# Tuning a minibinder against a peroxiredoxin

The target is a peroxiredoxin from Chloroflexota.

Target sequence: MTALQIGDPAPLIFGTTRNGEPYLEDPQGVRHILLLAFFKESCAASRRILPALERLHQAYRTDHWRLLGIGQDPPETLQEMARKFQISFPLIADRDFQTSRSYRLTHVPTLFLISPGGQIQRILIGFHREELEDLSRTLARSLSQEPQPITQAEDPPLQPA

Starting binder sequence: SEDRKLDLKEAIEELEAIARKAKRVIERHEANKDSGKKAEETFAFITEVLIMKVMRTLRNYLN

Predicted structure:
């Protein structure tokens, strides 16, 4: 199986919401920028990236983009993580790794930036401070907003997936 | 995303939109050419989501 590349169509997103409902999204039918963040509770880099993603979510309040977290954990674990890290963006439990397999995921955390209409524009693996700040600047430009920092001084420059 | 009361015209429009999106998603799934158990699981999941959306629309109309 070949890893997904920039320019590839983003696969369907399957999962279970935190309240137990089935969830399906087709990025081709999405009319805004979509950022997908794959993570797992037991992964230290995943736990580090979630607060940065929440700051990103709060920085650019507009309906021209959405952030969606895809966790390799049961819904109840995602509820606990949302409470602990004060996550306000949607979290979807990856049912039997169906979405992780479709995205040909090799590591968590992994981010996919997806254009309106469903093409993959960027792939970020692990916690990488500079790449996350560049992602924030890229979003700010696309949204015609001032760039906002999303990482903190105590974050390492890199934490491998 | 959330429940709201629908009149008949709104319910029909919602059901038509659900059907159009379901057709598109099924076509993309079939074009993806996954096979075997993975394909069956994906189709079963799409069906589950479709049923949930239809039932929600009907509930919002009947409510």
């Amino acid at each position: 199986m070949t890893a997904l590349q920039i320019g590839d169509p983003a696969p369907l997103i399957f999962g279970t919401t935190r309240n137990g409902e089935p969830y399906l999204e087709d990025p081709q039918g999405v009319r805004h920028i979509l950022l997908l963040a794959f993570f797992k509770e037991s992964c230290a880099a995943s736990r580090r990236i979630l607060p940065a993603l929440e700051r990103l979510h709060q920085a650019y309040r507009t309906d021209h983009w959405r952030l969606l977290g895809i966790g390799q954990d049961p819904p109840e674990t995602l509820q606990e993580m949302a409470r602990k890290f004060q996550i306000s963006f949607p979290l979807i439990a990856d049912r039997d790794f169906q979405t992780s397999r479709s995205y040909r995921l090799t590591h968590v955390p992994t981010l996919f930036l997806i254009s309106p209409g469903g093409q993959i524009q960027r792939i970020l693996i692990g916690f990488h401070r500079e790449e996350l700040e560049d992602l924030s600047r890229t979003l700010a430009r696309s949204l015609s907003q001032e760039p906002q920092p999303i990482t903190q001084a105590e974050d390492p420059p890199l934490q491998p997936a | 995303s959330e429940d709201r009361k629908l009149d008949l015209k709104e319910a029909i429009e919602e059901l038509e939109a659900i059907a159009r999106k379901a057709k598109r998603v099924i076509e993309r799934h079939e074009a993806n050419k996954d096979s075997g158990k993975k394909a069956e699981e994906t189709f079963a999941f799409i069906t589950e989501v479709l049923i949930m959306k239809v039932m929600r629309t009907l509930r919002n109309y009947l409510n």

All structures and binding effects described here are predicted by computation rather than measured in the laboratory.

## The binder's two helices

The first variant, Arg28His + Glu41Tyr + Thr42Tyr, is predicted to be harmful relative to the starting binder, which serves as the reference until a variant outranks it. It replaces an arginine on helix 1 and adds two aromatic rings to helix 2. Neither design is placed reliably on the target, so contacts cannot explain the result.

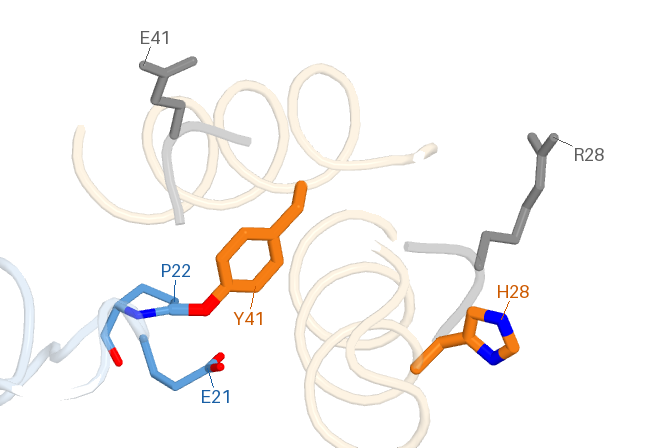
Arg28His and Glu41Tyr near target Glu21 and Pro22, with the old binder laid onto the new pose, old side chains in gray, new ones in orange and target residues in blue. Only one of the repeated predictions is pictured each time, with dashes for its possible hydrogen bonds; a bond that most other predictions lack is treated as absent in the text.

Arg28Asn + Thr42Ser + Glu48Val is also predicted to be harmful. All three side chains shrink and two charges disappear, but the binding geometry remains uncertain and no single mutation can be blamed.

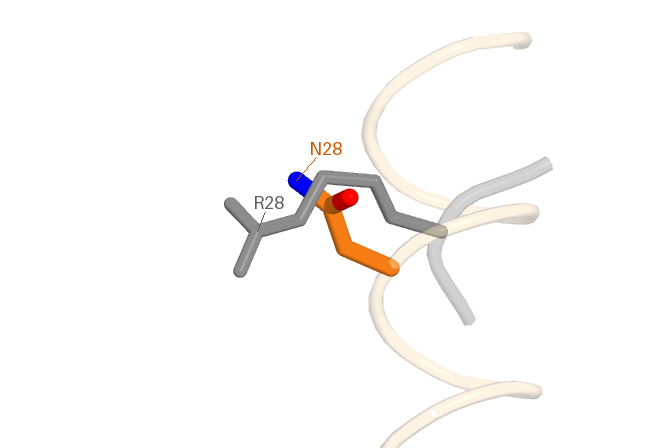
Arg28Asn, with the old binder laid onto the new pose and no target residue near enough to draw.

On its own, Val49Lys is predicted to be harmful. It puts a long, charged side chain in place of a compact hydrophobic one on helix 2. This may reflect a preference for nonpolar residues here, though there is no trustworthy complex to inspect.

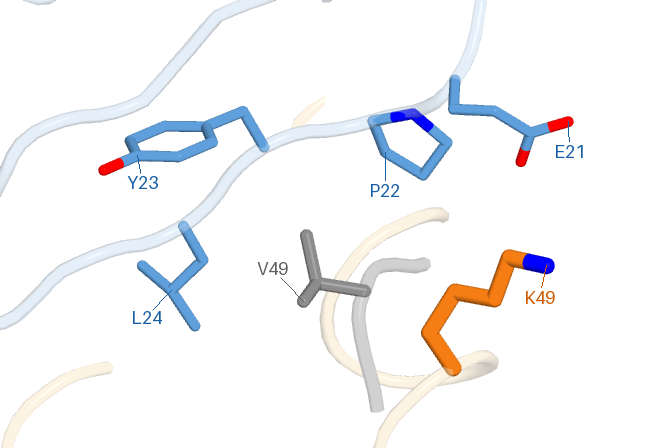
Val49Lys beside target Glu21, Pro22, Tyr23 and Leu24.

Phe45Tyr is likewise expected to be harmful. The mutation adds only a hydroxyl to a ring on helix 2, and with the binder's placement unresolved, the cause is unclear. The starting design remains the reference.

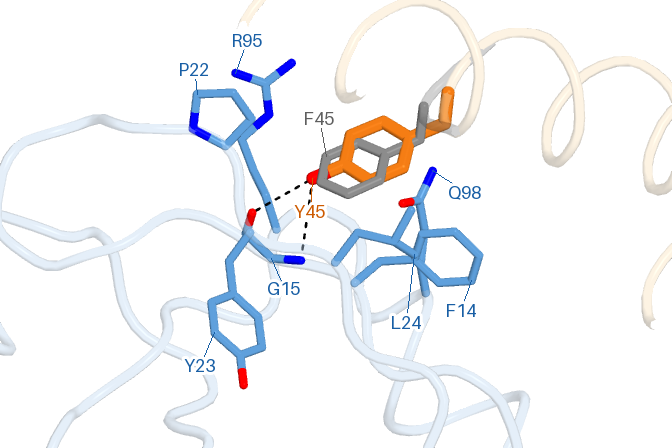
Phe45Tyr with target residues including Phe14, Gly15, Pro22 and Arg95.

## Around target Leu12, Phe14 and Leu24

Lys21Leu + Ser35Glu + Glu48Met is predicted to be very helpful. The binder, which had no settled placement, now adopts a well-defined one. On helix 1, Leu21 rests against target Leu24 and Asp26, while binder Glu35 forms a salt bridge with target Arg101. On helix 2, Met48 lies against target Pro22.

Burying a charge against a nonpolar surface is costly, so replacing the lysine and glutamate with hydrophobic residues plausibly lets the helices settle onto the target's loops. The individual contributions cannot be separated, and all three mutations pass into the new reference.

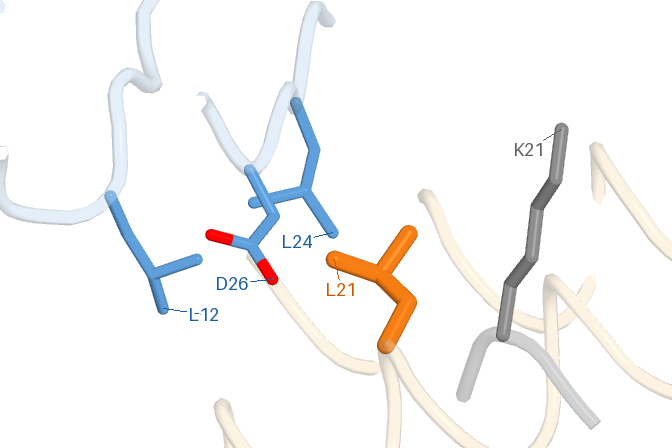
Lys21Leu beside target Leu12, Leu24 and Asp26.

Arg28Tyr is predicted to be helpful and is carried forward. The arginine lay against target Leu12 and Phe14 and made a hydrogen bond to target Gln98. Tyrosine gives up that bond but keeps both nonpolar partners, which probably suit a flat, uncharged ring better.

The surroundings also adjust. Binder Thr42 gains hydrogen bonds to target Arg95 and Gln98, and binder Val25 reaches target Leu24, while binder Arg24 leaves target Gln28. Some of the benefit may therefore be indirect.

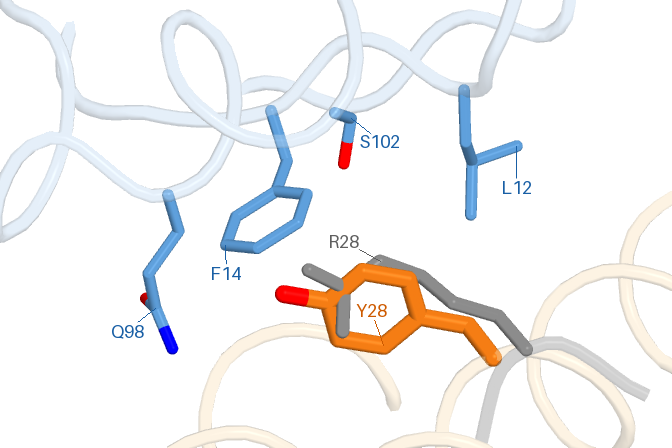
Arg28Tyr among target Leu12, Phe14, Gln98 and Ser102.

The combination Leu21Gln + Tyr28Met + Ile46Met is predicted to be harmful. Binder Gln21 keeps target Asp26 but loses target Leu24, as might be expected of a more polar residue. Binder Met28 retains the tyrosine's partners, and Met46 adds target Leu12 to those of the isoleucine.

Elsewhere, binder Arg24 and Lys53 gain hydrogen bonds, but the salt bridge from binder Lys38 to target Asp96 and the hydrogen bond from binder Thr42 to target Arg95 disappear. Poorer coverage of target Leu24 is one possible cause among several.

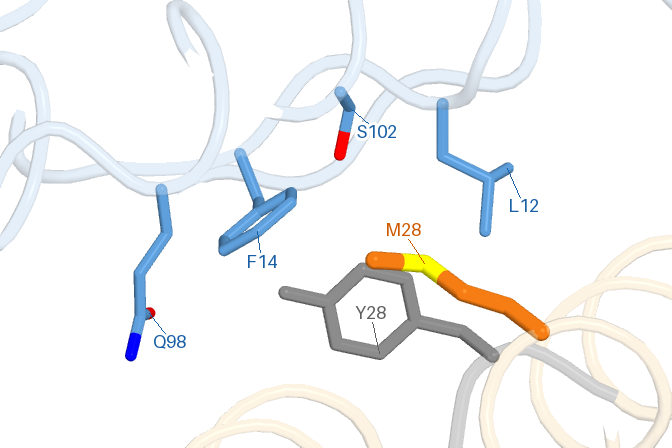
Tyr28Met among target Leu12, Phe14, Gln98 and Ser102.

## Helix 2 against target Phe14, Pro22 and Arg95

Lys38Asn + Phe45Asp + Val49Phe is predicted to be severely harmful. The shorter Asn38 loses the lysine's salt bridge to target Asp96. Binder Phe45 had spanned target Phe14, Gly15, Pro22 and Arg95, whereas aspartate offers only a salt bridge to that arginine. Binder Phe49 still meets target Pro22 and Leu24 but loses target Tyr23. Any of these losses could contribute.

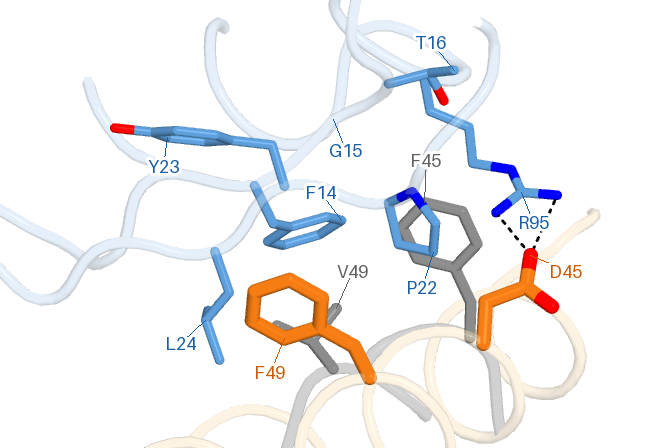
Phe45Asp and Val49Phe with target residues including Phe14, Pro22, Leu24 and Arg95.

Phe45Asp alone is also predicted to be severely harmful. The aspartate pairs with target Arg95 and still touches target Pro22, but it no longer covers target Phe14 and Gly15. Binder Thr42 also loses its hydrogen bond to target Arg95. This one mutation is enough for a large penalty, which suggests that a salt bridge cannot replace the ring's broad nonpolar contact.

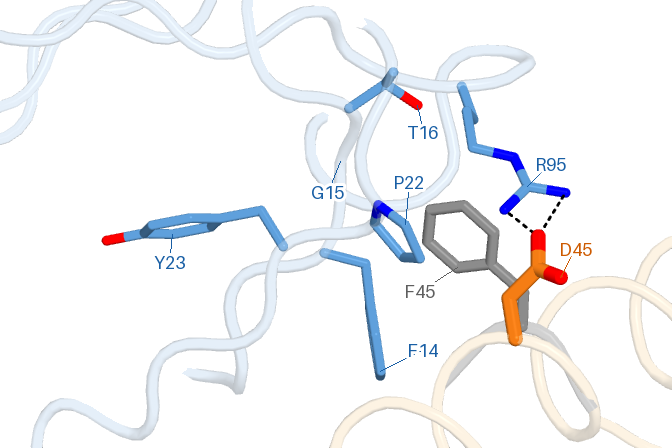
Phe45Asp near target Phe14, Gly15, Pro22 and Arg95.

Glu35Asp + Glu41Asp + Ile46Leu is predicted to be helpful, and this variant becomes the reference. Binder Glu35, which by now only grazes target Gln98, gives way to an aspartate with no lasting contact. Either acid at position 41 just brushes target Arg95, and leucine at 46 meets target Phe14 and Leu24 as isoleucine did. Binder Val25 and Val49 even lose some packing. Leucine may fit its site better, but the contacts do not explain the gain.

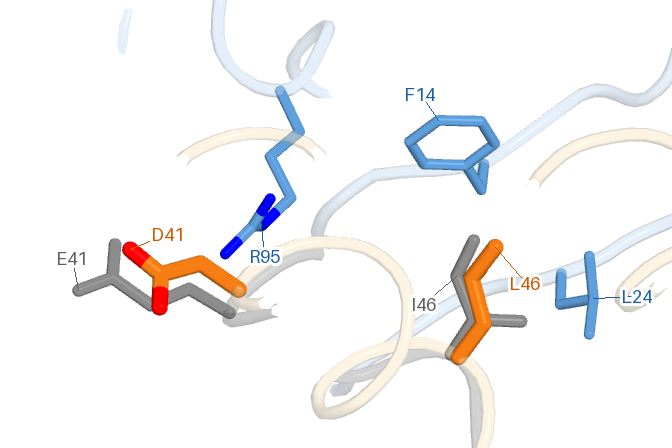
Ile46Leu and Glu41Asp beside target Phe14, Leu24 and Arg95.

The reversal Asp41Glu is predicted to be harmless, leaving the ranking essentially unchanged, so the reference keeps Asp41. Both side chains make only glancing contact with target Arg95. By inference, the preceding gain owes more to binder position 35, position 46 or both.

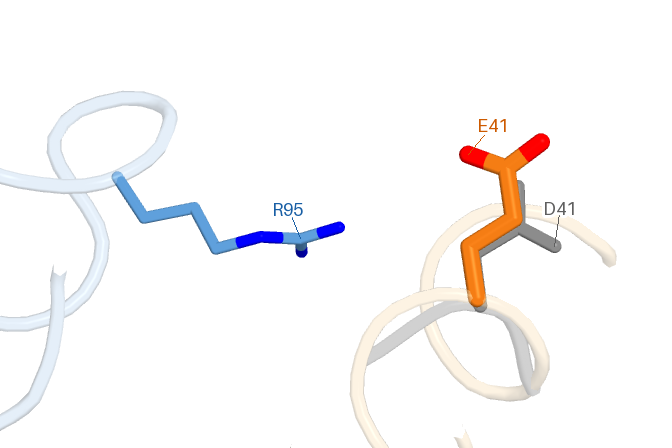
Asp41Glu beside target Arg95.

Tyr28Phe + Phe45Met + Val49Pro is expected to be very harmful. Binder Phe28 keeps the tyrosine's partners, while Met45 retains target Phe14 and Arg95 but loses target Gly15 and Pro22. Binder Pro49 touches the same residues as valine, yet proline lacks the backbone hydrogen bond donor that a helix relies on. Distortion of helix 2 could explain why binder Leu46 loses target Leu24, although the missing ring at position 45 may matter as much.

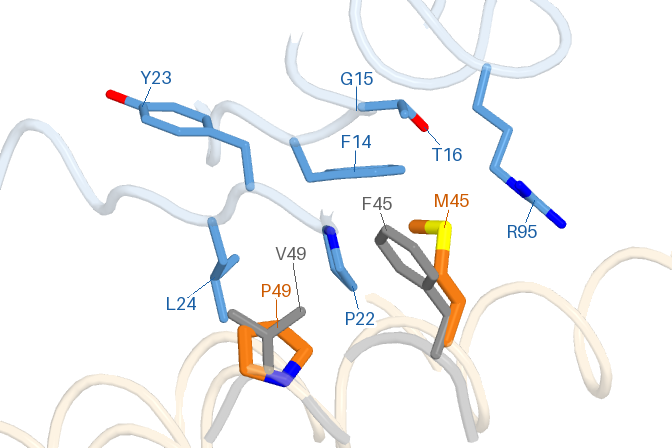
Phe45Met and Val49Pro with target residues including Phe14, Gly15, Pro22, Leu24 and Arg95.

Thr42Tyr is predicted to be harmful. Threonine sits against target Phe14 while hydrogen bonding to target Arg95 and Gln98. Tyrosine touches target Phe14 and Gln98 but makes neither bond, and binder Lys38 loses its packing against target Asp96 and Gln98. Both side chains carry a hydroxyl, but the ring probably holds it too far from the backbone to serve the same partners.

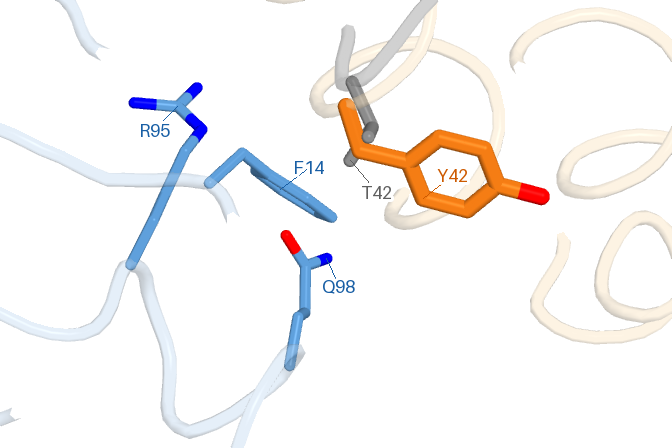
Thr42Tyr among target Phe14, Arg95 and Gln98.

## Along the face of helix 1

Ala17Arg is predicted to be harmless but brings no clear gain, and it is not kept. Alanine has no persistent target contact, whereas arginine reaches target Glu25 to form a salt bridge. At the edge of an interface, competition from water and the cost of ordering a flexible side chain may cancel such an attraction.

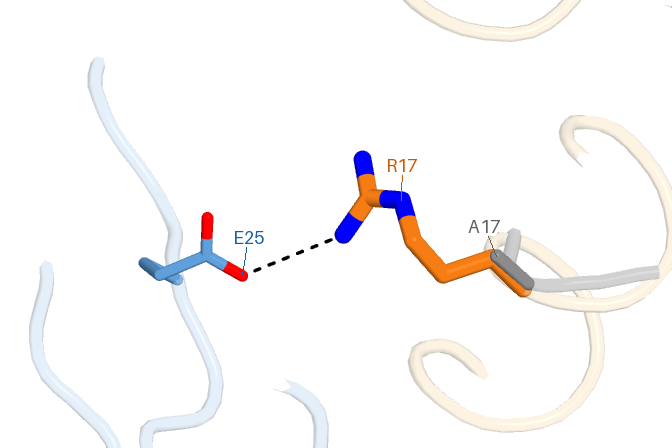
Ala17Arg beside target Glu25.

The single mutation Tyr28Leu is predicted to be very harmful. Leucine still meets target Leu12 and Phe14, but packing is lost between binder Lys38 and target Asp96, and between binder Met48 and target Pro22. Hydrophobicity alone seems insufficient here. The tyrosine's reach and flat shape may help seat the whole binder.

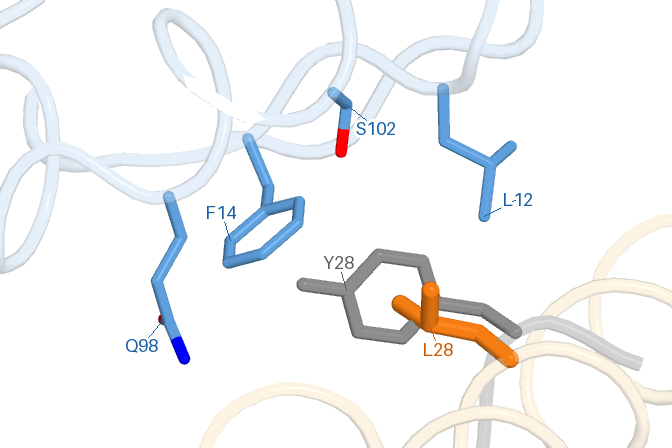
Tyr28Leu among target Leu12, Phe14, Gln98 and Ser102.

## The target loop from Gly15 to Leu24

Phe45Arg + Leu46Phe + Met52Arg is predicted to be strongly harmful. Binder Arg45 hydrogen bonds to target Thr16 and the backbone of target Gly15, but it abandons target Phe14 and Pro22 and brings a positive charge close to target Arg95. Binder Phe46 keeps the leucine's partners, while Arg52 exchanges contact with target Pro22 for a salt bridge to target Glu21.

Binder Met48 and Leu50 also pull away from target Pro22 and Leu24, respectively. The new polar contacts apparently fail to repay the lost nonpolar coverage, though the blame cannot be assigned to one mutation.

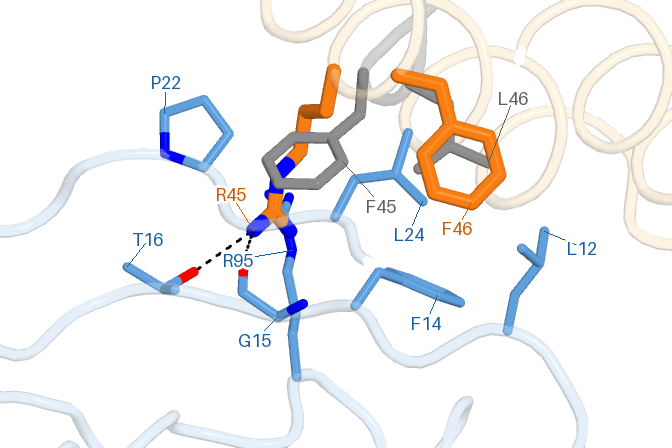
Phe45Arg and Leu46Phe with target residues including Phe14, Gly15, Thr16, Leu24 and Arg95.

## The interface as a whole

The best design is the reference established by Glu35Asp + Glu41Asp + Ile46Leu. Relative to the start, it carries Lys21Leu + Arg28Tyr + Ser35Asp + Glu41Asp + Ile46Leu + Glu48Met. It ranks far higher, and its interface is predicted with confidence.

Final binder sequence: SEDRKLDLKEAIEELEAIARLAKRVIEYHEANKDDGKKAEDTFAFLTMVLIMKVMRTLRNYLN

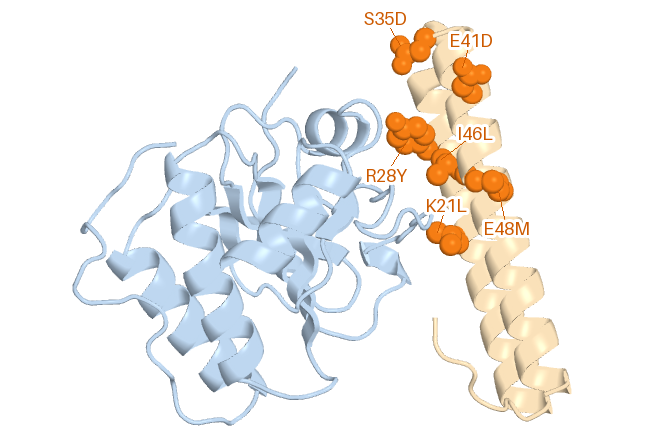
The final complex, with the target in pale blue, the binder in pale orange and side chains that differ from the start as orange spheres.

The predictions favor a binder that covers the target's nonpolar loop residues Leu12, Phe14, Pro22 and Leu24. The clearest preferences are for aromatic Tyr28 and Phe45 on the binder. Hydrophobic side chains at binder positions 21, 46, 48, 49, 50 and 52 complete this surface, although most are not tested individually. Beside it, binder position 42 favors a small hydrogen bonding residue, threonine, directed at target Arg95 and Gln98. The binder's basic Arg24 and Lys38 pair with target Asp26 and Asp96, respectively.

The predictions disfavor charge at binder positions 45 and 49, leucine in place of the ring at 28, and a bulky tyrosine at 42. Proline within helix 2 is also suspect. Against this target, preserving broad nonpolar contact is expected to do more for binding than adding salt bridges.